# Substitutions in a minibinder against RimI

The starting design is a 91-residue minibinder modelled with its second and third helices, and the loop between them, against ribosomal protein S18 acetylase RimI from Polaribacter.

Target sequence: MNDLEIRPYEDKYHKDFKKINLHWLNKFELYEKADDALLNHPEVFIKNGATILLAHLDSKIVGTICVNPIEKTLNEILKFAVIDGYKGLGIGKKLMNCGIDICKQNKVKTIILESSSKLKDALKMYEKFGFQHIKVKNTHFVTADIKMELKLK

Starting design: NSDSDEKEEEIKKELRKELEELIEKLKKIAESVKDKDSPFKNLPEEEKKEIYSIASTLLYYAARILKGEDEEALKRTIKYLKEVLEELESR

Predicted complex (target, then binder):
Amino acid sequence: MNDLEIRPYEDKYHKDFKKINLHWLNKFELYEKADDALLNHPEVFIKNGATILLAHLDSKIVGTICVNPIEKTLNEILKFAVIDGYKGLGIGKKLMNCGIDICKQNKVKTIILESSSKLKDALKMYEKFGFQHIKVKNTHFVTADIKMELKLK
Amino acid sequence: NSDSDEKEEEIKKELRKELEELIEKLKKIAESVKDKDSPFKNLPEEEKKEIYSIASTLLYYAARILKGEDEEALKRTIKYLKEVLEELESR
Repeated sequence: MNDLEIRPYEDKYHKDFKKINLHWLNKFELYEKADDALLNHPEVFIKNGATILLAHLDSKIVGTICVNPIEKTLNEILKFAVIDGYKGLGIGKKLMNCGIDICKQNKVKTIILESSSKLKDALKMYEKFGFQHIKVKNTHFVTADIKMELKLK
Repeated sequence: NSDSDEKEEEIKKELRKELEELIEKLKKIAESVKDKDSPFKNLPEEEKKEIYSIASTLLYYAARILKGEDEEALKRTIKYLKEVLEELESR
């Protein structure tokens, strides 16, 4: 029996946070310089209002998600990832539910994300959460060819 | 009530101006790290890279906040930029 817990990021887990996300970015050739800000300095984002959550399974960090404010009622999801070999255990679902709950607690009305058509499994998960495709315009990441939004009640 | 709305817009205008000034200072620091004549010229290369990385990250974040309408985000970002600039200028 595995004990899965979602906890806030702490600096001692910085290397795990980077490693998990860089794996996926490199695997799909999606890494770009714009990723460096959050990967190298998550503390800057947190100090400015972001929430970063880590999934702990039996003391191992197995997943990440960042919820970052853009406007008073608009947040974005960044660096949502689960380690290969740990898929199918509900980790991604639990991370996303926690991230959405934080947005609701902060009175956020809309969550957006940028993604890639190369990441088919991630897109299917976003769609299951109710994210809908929107026009790909003014993306922050050059490699992003998908943009989605979730309207919260 | 137009008086309250006008005061809020004046406050945000002043905050944006202050943030713009801080962003410009940080841009100069980021540019100067590569400059042979800068105050950072004698630092180890790894330390120069860290300064550039911090500055670039904060410039990225601040630019997004500058364009927004969130007064509390403006205040929060201004406070943090001042702390970072003070730390960098003390090195």

Binder helix 2 runs from target His41, across target Ala37, Val44 and Phe45, to a salt bridge with target Glu76. The loop meets target Glu71 and Lys72, while helix 3 hydrogen-bonds to target Asn48.

All structures and binding changes here are computed predictions, not observations. Each step modifies the working design, the best so far. Residues not marked as the target's belong to the binder.

## Step 1: p.Arg64Lys

Problem: How does p.Arg64Lys alter recognition of the target?

Solution: Predicted recognition worsens. Arg64 in helix 2 forms the salt bridge with target Glu76. Lysine keeps the charge but has less reach, which may matter in this setting, although the variant cannot be placed reliably.

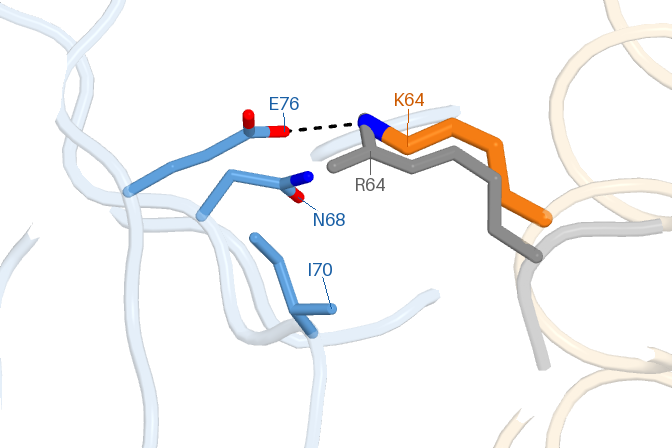
The p.Arg64Lys site, with the old side chain gray, the new one orange, and target Asn68, Ile70 and Glu76 blue. Each close-up shows one of several predicted models, with close polar atoms joined by dashes; only those that persist from model to model count as bonds in the text.

## Step 2: p.Glu50Asp and p.Leu58Phe

Problem: Do p.Glu50Asp and p.Leu58Phe leave the target bound more firmly?

Solution: No, less firmly, by prediction. In helix 2, Glu50 only grazes target His41, and Leu58 grazes target Val44 and Asn48. These marginal contacts do not explain the loss, and the new pose is uncertain.

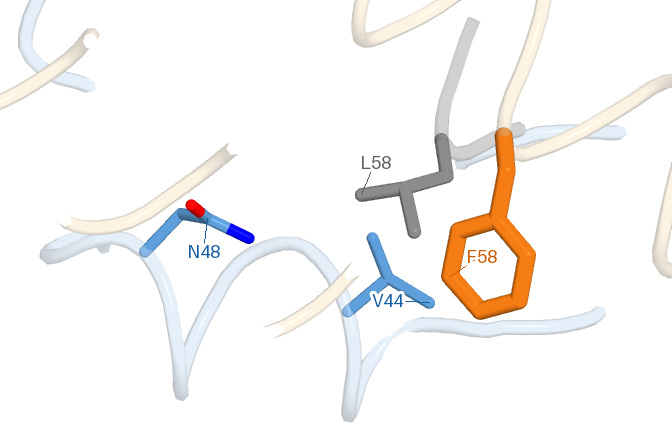
The p.Leu58Phe site beside target Val44 and Asn48.

## Step 3: p.Arg76Lys

Problem: What effect does p.Arg76Lys have on recognition?

Solution: Modelled recognition suffers. Arg76 in helix 3 hydrogen-bonds to the backbone of target Asn48. The shorter lysine may reach it less easily, but no dependable structure confirms this.

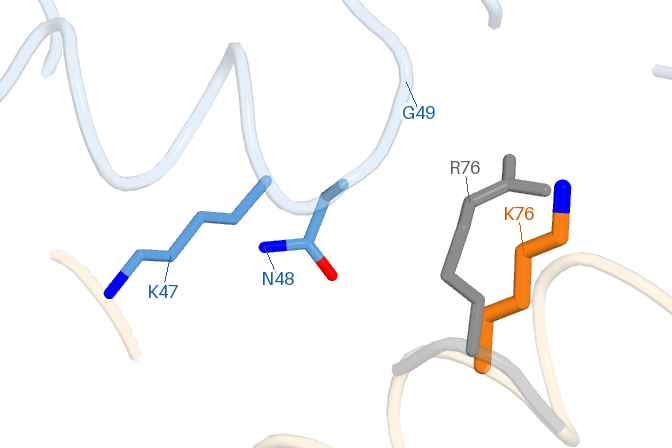
The p.Arg76Lys site with target Lys47, Asn48 and Gly49.

## Step 4: p.Tyr80Lys

Problem: Should p.Tyr80Lys count as an upgrade or a downgrade?

Solution: It is a predicted downgrade. Tyr80 in helix 3 rests against target Val44 and Lys47. Lysine's placement is unresolved, but it removes a broad ring and could bring two positive charges together.

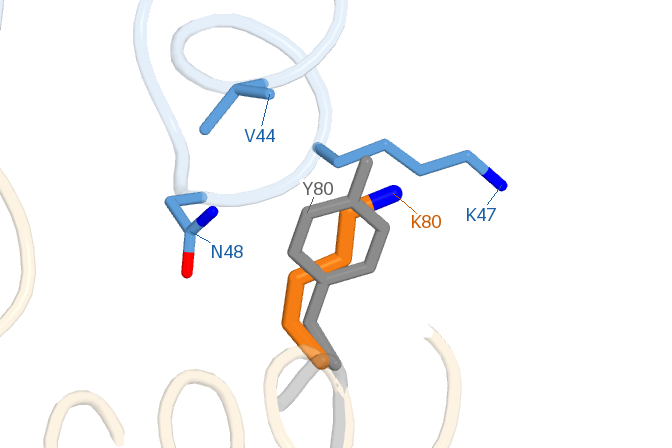
The p.Tyr80Lys variant laid onto the earlier pose, near target Val44, Lys47 and Asn48.

## Step 5: p.Arg64Lys, p.Gly68Tyr and p.Arg76Lys

Problem: How does predicted affinity change with p.Arg64Lys, p.Gly68Tyr and p.Arg76Lys?

Solution: Predicted affinity falls. Both lysine substitutions already lose individually. Gly68, at the end of helix 2, just brushes target Glu71, and with no trustworthy pose the tyrosine's own effect is unknown.

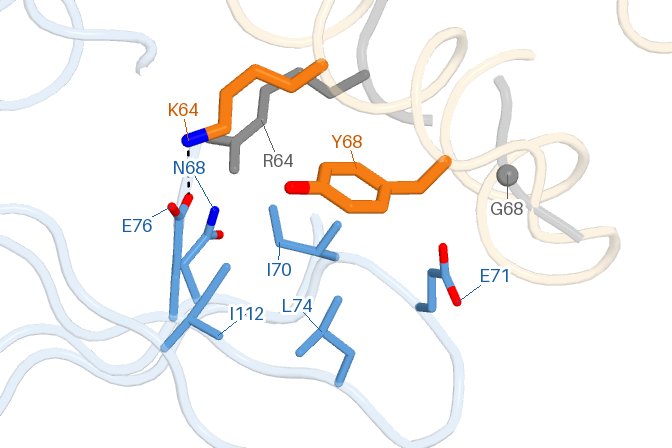
The p.Arg64Lys and p.Gly68Tyr sites with target Ile70, Glu71 and Glu76.

## Step 6: p.Tyr60Phe and p.Arg64Lys

Problem: How do p.Tyr60Phe and p.Arg64Lys alter recognition?

Solution: Predicted recognition worsens greatly. Tyr60 in helix 2 lies against target Ala37, Phe45 and His140 and hydrogen-bonds to that histidine. Phenylalanine lacks the hydroxyl, possibly compounding the change at position 64, though the new contacts are uncertain.

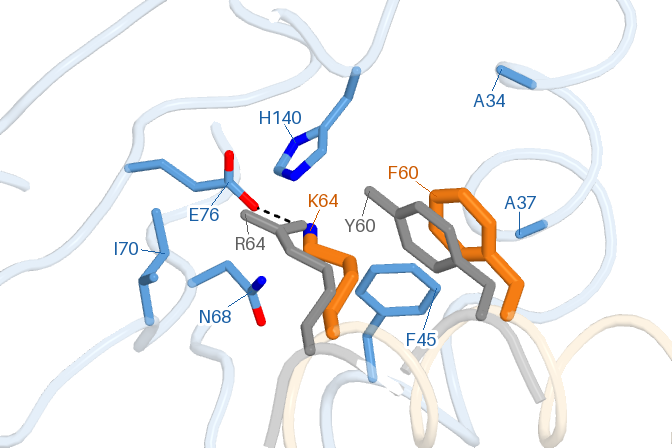
The p.Tyr60Phe and p.Arg64Lys sites with target Ala37, Phe45, Glu76 and His140.

## Step 7: p.Tyr60Val

Problem: Is the target held more firmly after p.Tyr60Val?

Solution: No, the modelled hold is weaker. No clear pose emerges, but valine is probably too short to span target Ala37, Phe45 and His140, and its branched shape suits helices poorly.

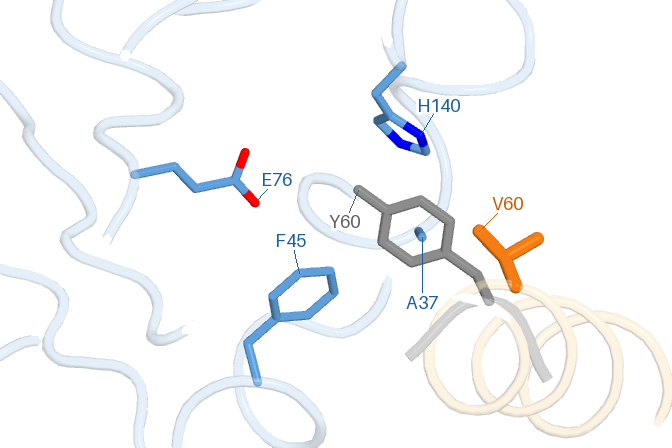
The p.Tyr60Val site among target Ala37, Phe45 and His140.

## Step 8: p.Glu50Tyr, p.Ser53Gly and p.Arg64Lys

Problem: What do p.Glu50Tyr, p.Ser53Gly and p.Arg64Lys do to recognition?

Solution: Computed recognition suffers badly. Ser53 touches and hydrogen-bonds to target His41, which Glu50 scarcely reaches. Glycine removes the serine side chain and may loosen helix 2, but the pose is unsettled and no single substitution can be blamed.

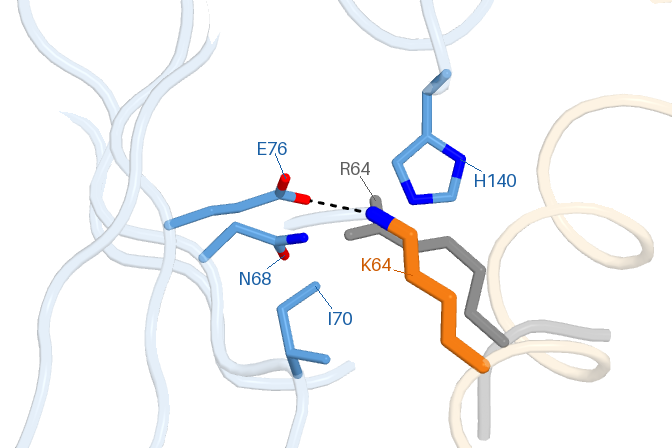
The p.Arg64Lys site with target Asn68, Ile70, Glu76 and His140.

## Step 9: p.Ile54Asp and p.Arg64Pro

Problem: Do p.Ile54Asp and p.Arg64Pro amount to an upgrade or a downgrade?

Solution: They are a large predicted downgrade. Aspartate puts a short, charged group where Ile54 leans on target His41. Proline cannot form the salt bridge with target Glu76 and may distort helix 2. Without a reliable pose, either explanation is tentative.

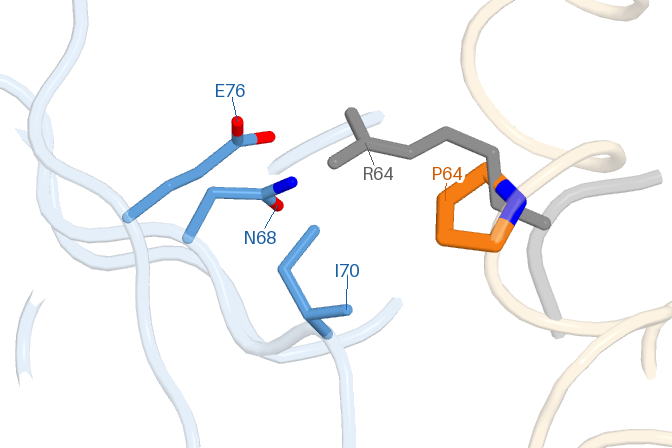
The p.Arg64Pro site near target Asn68, Ile70 and Glu76.

## Step 10: p.Thr77Asp

Problem: What happens to predicted affinity with p.Thr77Asp?

Solution: Predicted affinity falls sharply. Thr77 in helix 3 hydrogen-bonds to target Asn48. A charged aspartate side chain cannot donate a hydrogen bond and is costly to bury, which may explain the loss, although its position is undetermined.

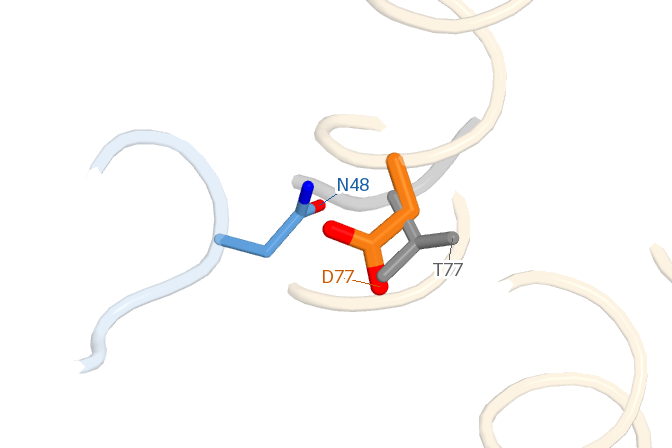
The p.Thr77Asp site beside target Asn48.

## Step 11: p.Ile54Tyr, p.Thr57Asn and p.Glu69Arg

Problem: How do p.Ile54Tyr, p.Thr57Asn and p.Glu69Arg alter recognition?

Solution: Predicted recognition becomes much worse. Ile54 meets target His41, Thr57 nestles among target Ala37, His41 and Val44, and loop residue Glu69 makes a backbone hydrogen bond with target Glu71. Larger side chains might crowd target His41, but the model cannot place this variant with confidence.

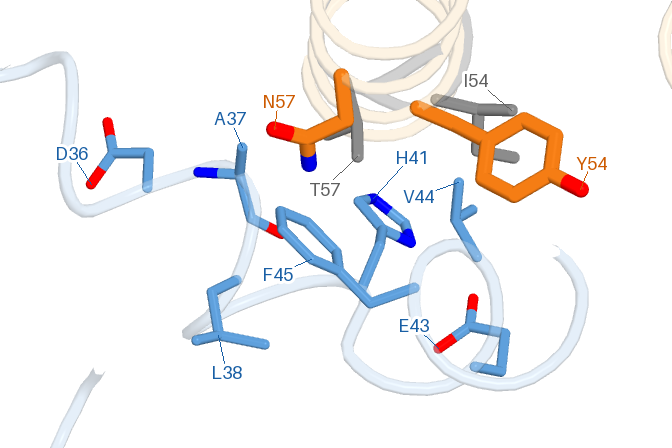
The p.Thr57Asn and p.Ile54Tyr sites laid onto the earlier pose, with target Ala37, His41 and Val44.

## Step 12: p.Ser53Asn, p.Tyr60Phe and p.Arg76Lys

Problem: Do p.Ser53Asn, p.Tyr60Phe and p.Arg76Lys give a firmer hold?

Solution: No, the expected hold is far weaker. The original residues hydrogen-bond to target His41, His140 and Asn48, respectively. Disturbing all three may be costly, though the resulting geometry is unclear. The starting sequence remains the working design.

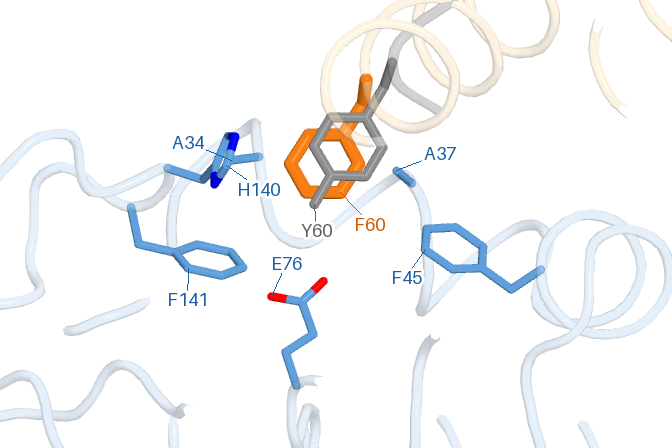
The p.Tyr60Phe site with target Ala37, Phe45 and His140.

## Step 13: p.Thr57Ala, p.Arg64Lys and p.Ala73Gln

Problem: What effect do p.Thr57Ala, p.Arg64Lys and p.Ala73Gln have on recognition?

Solution: Predicted recognition improves, and all three enter the working design. Ala57 still touches target Ala37 and His41 but gives up target Val44, against which Leu58 and Tyr61 now settle. Lys64 keeps the salt bridge with target Glu76 and adds contact with target His140. In helix 3, where Ala73 has no steady partner, Gln73 hydrogen-bonds to the backbone of target Asn48.

Since p.Arg64Lys loses alone, its companions probably supply the gain or make lysine fit better. Their contributions cannot be separated.

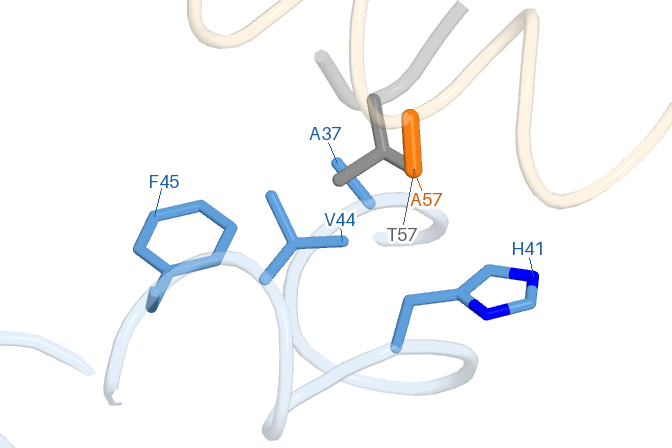
The p.Thr57Ala site among target Ala37, His41, Val44 and Phe45.

## Step 14: p.Ile54Lys

Problem: Should p.Ile54Lys count as an upgrade or a downgrade?

Solution: It is a large predicted upgrade and is carried forward. Lys54 retains isoleucine's packing and backbone hydrogen bond with target His41 and also reaches target Val44. Its long hydrocarbon stem plausibly covers this surface, while its charge may complement nearby target Glu43, though no salt bridge appears.

Elsewhere, Tyr61 gains packing against target Asn68 but leaves target Val44, and Tyr60 leaves target Phe45. Gln73 trades its hydrogen bond for contact with target Pro69.

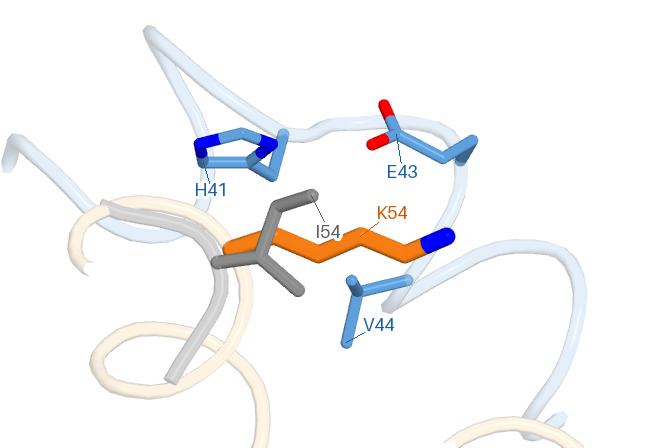
The p.Ile54Lys site with target His41, Glu43 and Val44.

## Step 15: p.Gln73Ser and p.Tyr80Ser

Problem: How does predicted affinity respond to p.Gln73Ser and p.Tyr80Ser?

Solution: Predicted affinity drops steeply, so neither is kept. Ser73 loses target Pro69 and only skims target Ile70. Ser80 hydrogen-bonds to target Asn48 but forfeits the ring's packing against target Val44 and Lys47. The loop also loses its backbone hydrogen bonds with target Glu71. The new polar contacts apparently cannot repay these losses.

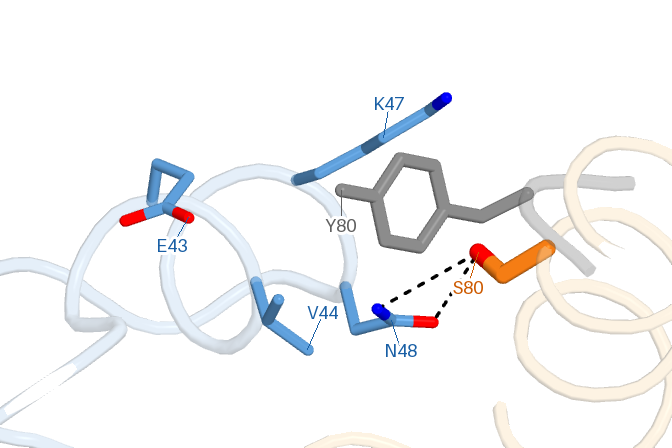
The p.Tyr80Ser site with target Val44, Lys47 and Asn48.

## Step 16: p.Gln73Arg, p.Arg76Pro and p.Tyr80Phe

Problem: How do p.Gln73Arg, p.Arg76Pro and p.Tyr80Phe alter recognition?

Solution: Modelled recognition worsens greatly, and the working design stands. The binder shifts: Arg73 leaves target Pro69 and pairs with target Glu76, Pro76 exchanges target Asn48 and Gly49 for target Ile70, and Phe80 lies against target Val44, Phe45 and Asn48. Ser53 and Ala57 lose their packing against target His41. Proline may disrupt helix 3, but its effect is not isolated.

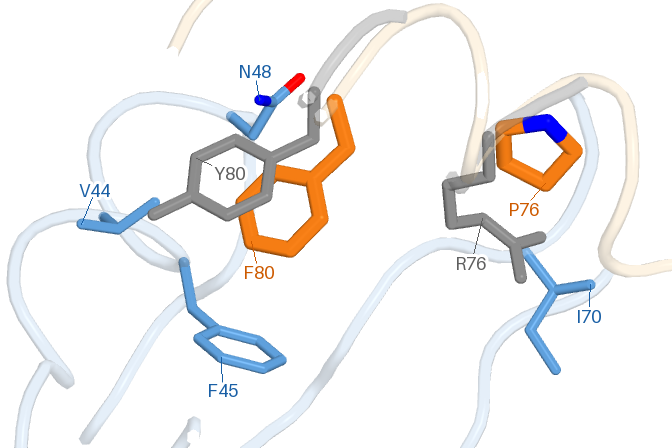
The p.Tyr80Phe and p.Arg76Pro sites, with the old binder laid onto the new pose, near target Val44, Phe45, Asn48 and Ile70.

## Step 17: p.Ile65Met and p.Gly68Tyr

Problem: Do p.Ile65Met and p.Gly68Tyr leave the target bound more firmly?

Solution: Yes, more firmly in the model, and both join the working design. Where glycine hardly meets the target, Tyr68 covers target Ile70, Glu71 and His140 and hydrogen-bonds to that histidine. Met65, also in helix 2, grazes target Pro69 and Ile70, whereas Ile65 has no steady contact.

Tyr60 regains target Phe45 and Gln73 its bond to target Asn48, while the loop loses its backbone bonds with target Glu71. The contacts suggest a larger role for the tyrosine, but neither substitution is tested alone.

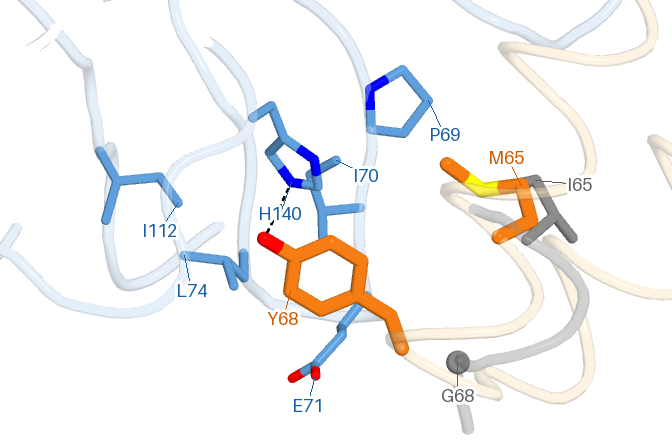
The p.Gly68Tyr and p.Ile65Met sites with target Pro69, Ile70, Glu71 and His140.

## Step 18: p.Lys54Thr

Problem: What effect does p.Lys54Thr have on recognition?

Solution: Predicted recognition suffers, so Lys54 stays. Threonine keeps the backbone hydrogen bond with target His41 and adds another bond to it, but loses packing against target His41 and Val44. Lysine's reach, and perhaps its charge, seems worth more.

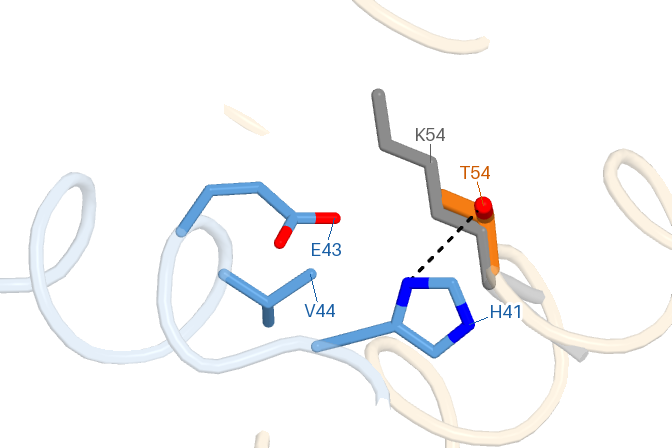
The p.Lys54Thr site with target His41, Glu43 and Val44.

## What this target wants from a binder

The best design comes from step 17 and is predicted to bind far better than the start. It carries p.Ile54Lys, p.Thr57Ala, p.Arg64Lys, p.Ile65Met, p.Gly68Tyr and p.Ala73Gln.

Final design: NSDSDEKEEEIKKELRKELEELIEKLKKIAESVKDKDSPFKNLPEEEKKEIYSKASALLYYAAKMLKYEDEEQLKRTIKYLKEVLEELESR

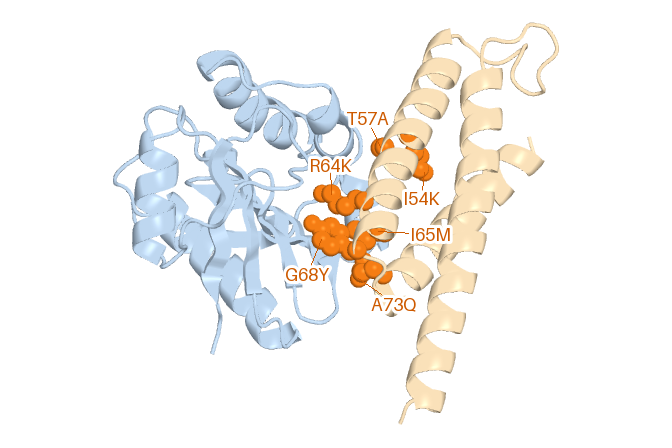
The final complex, with the target pale blue, the binder pale orange and side chains that differ from the start as orange spheres.

Around target His41 and Val44, the predictions favor a small hydrogen-bonding Ser53, a long, positive Lys54, a compact Ala57 and a nonpolar Leu58. Further along helix 2, they favor aromatic Tyr60 and Tyr61 against target Phe45, a positive residue at 64 facing target Glu76, and Tyr68 against target Ile70 and His140. In helix 3, they favor Gln73, Arg76 and Thr77 as hydrogen-bond partners for target Asn48, with the Tyr80 ring over target Val44 and Lys47.

The predictions disfavor removing the rings at 60 or 80, shortening Arg76, placing aspartate at 77 and, on evidence from combinations only, putting proline in either contacting helix. Context matters too: Lys64 and Tyr68 appear in both losing and winning variants, and only Lys54 shows a predicted gain as a single substitution.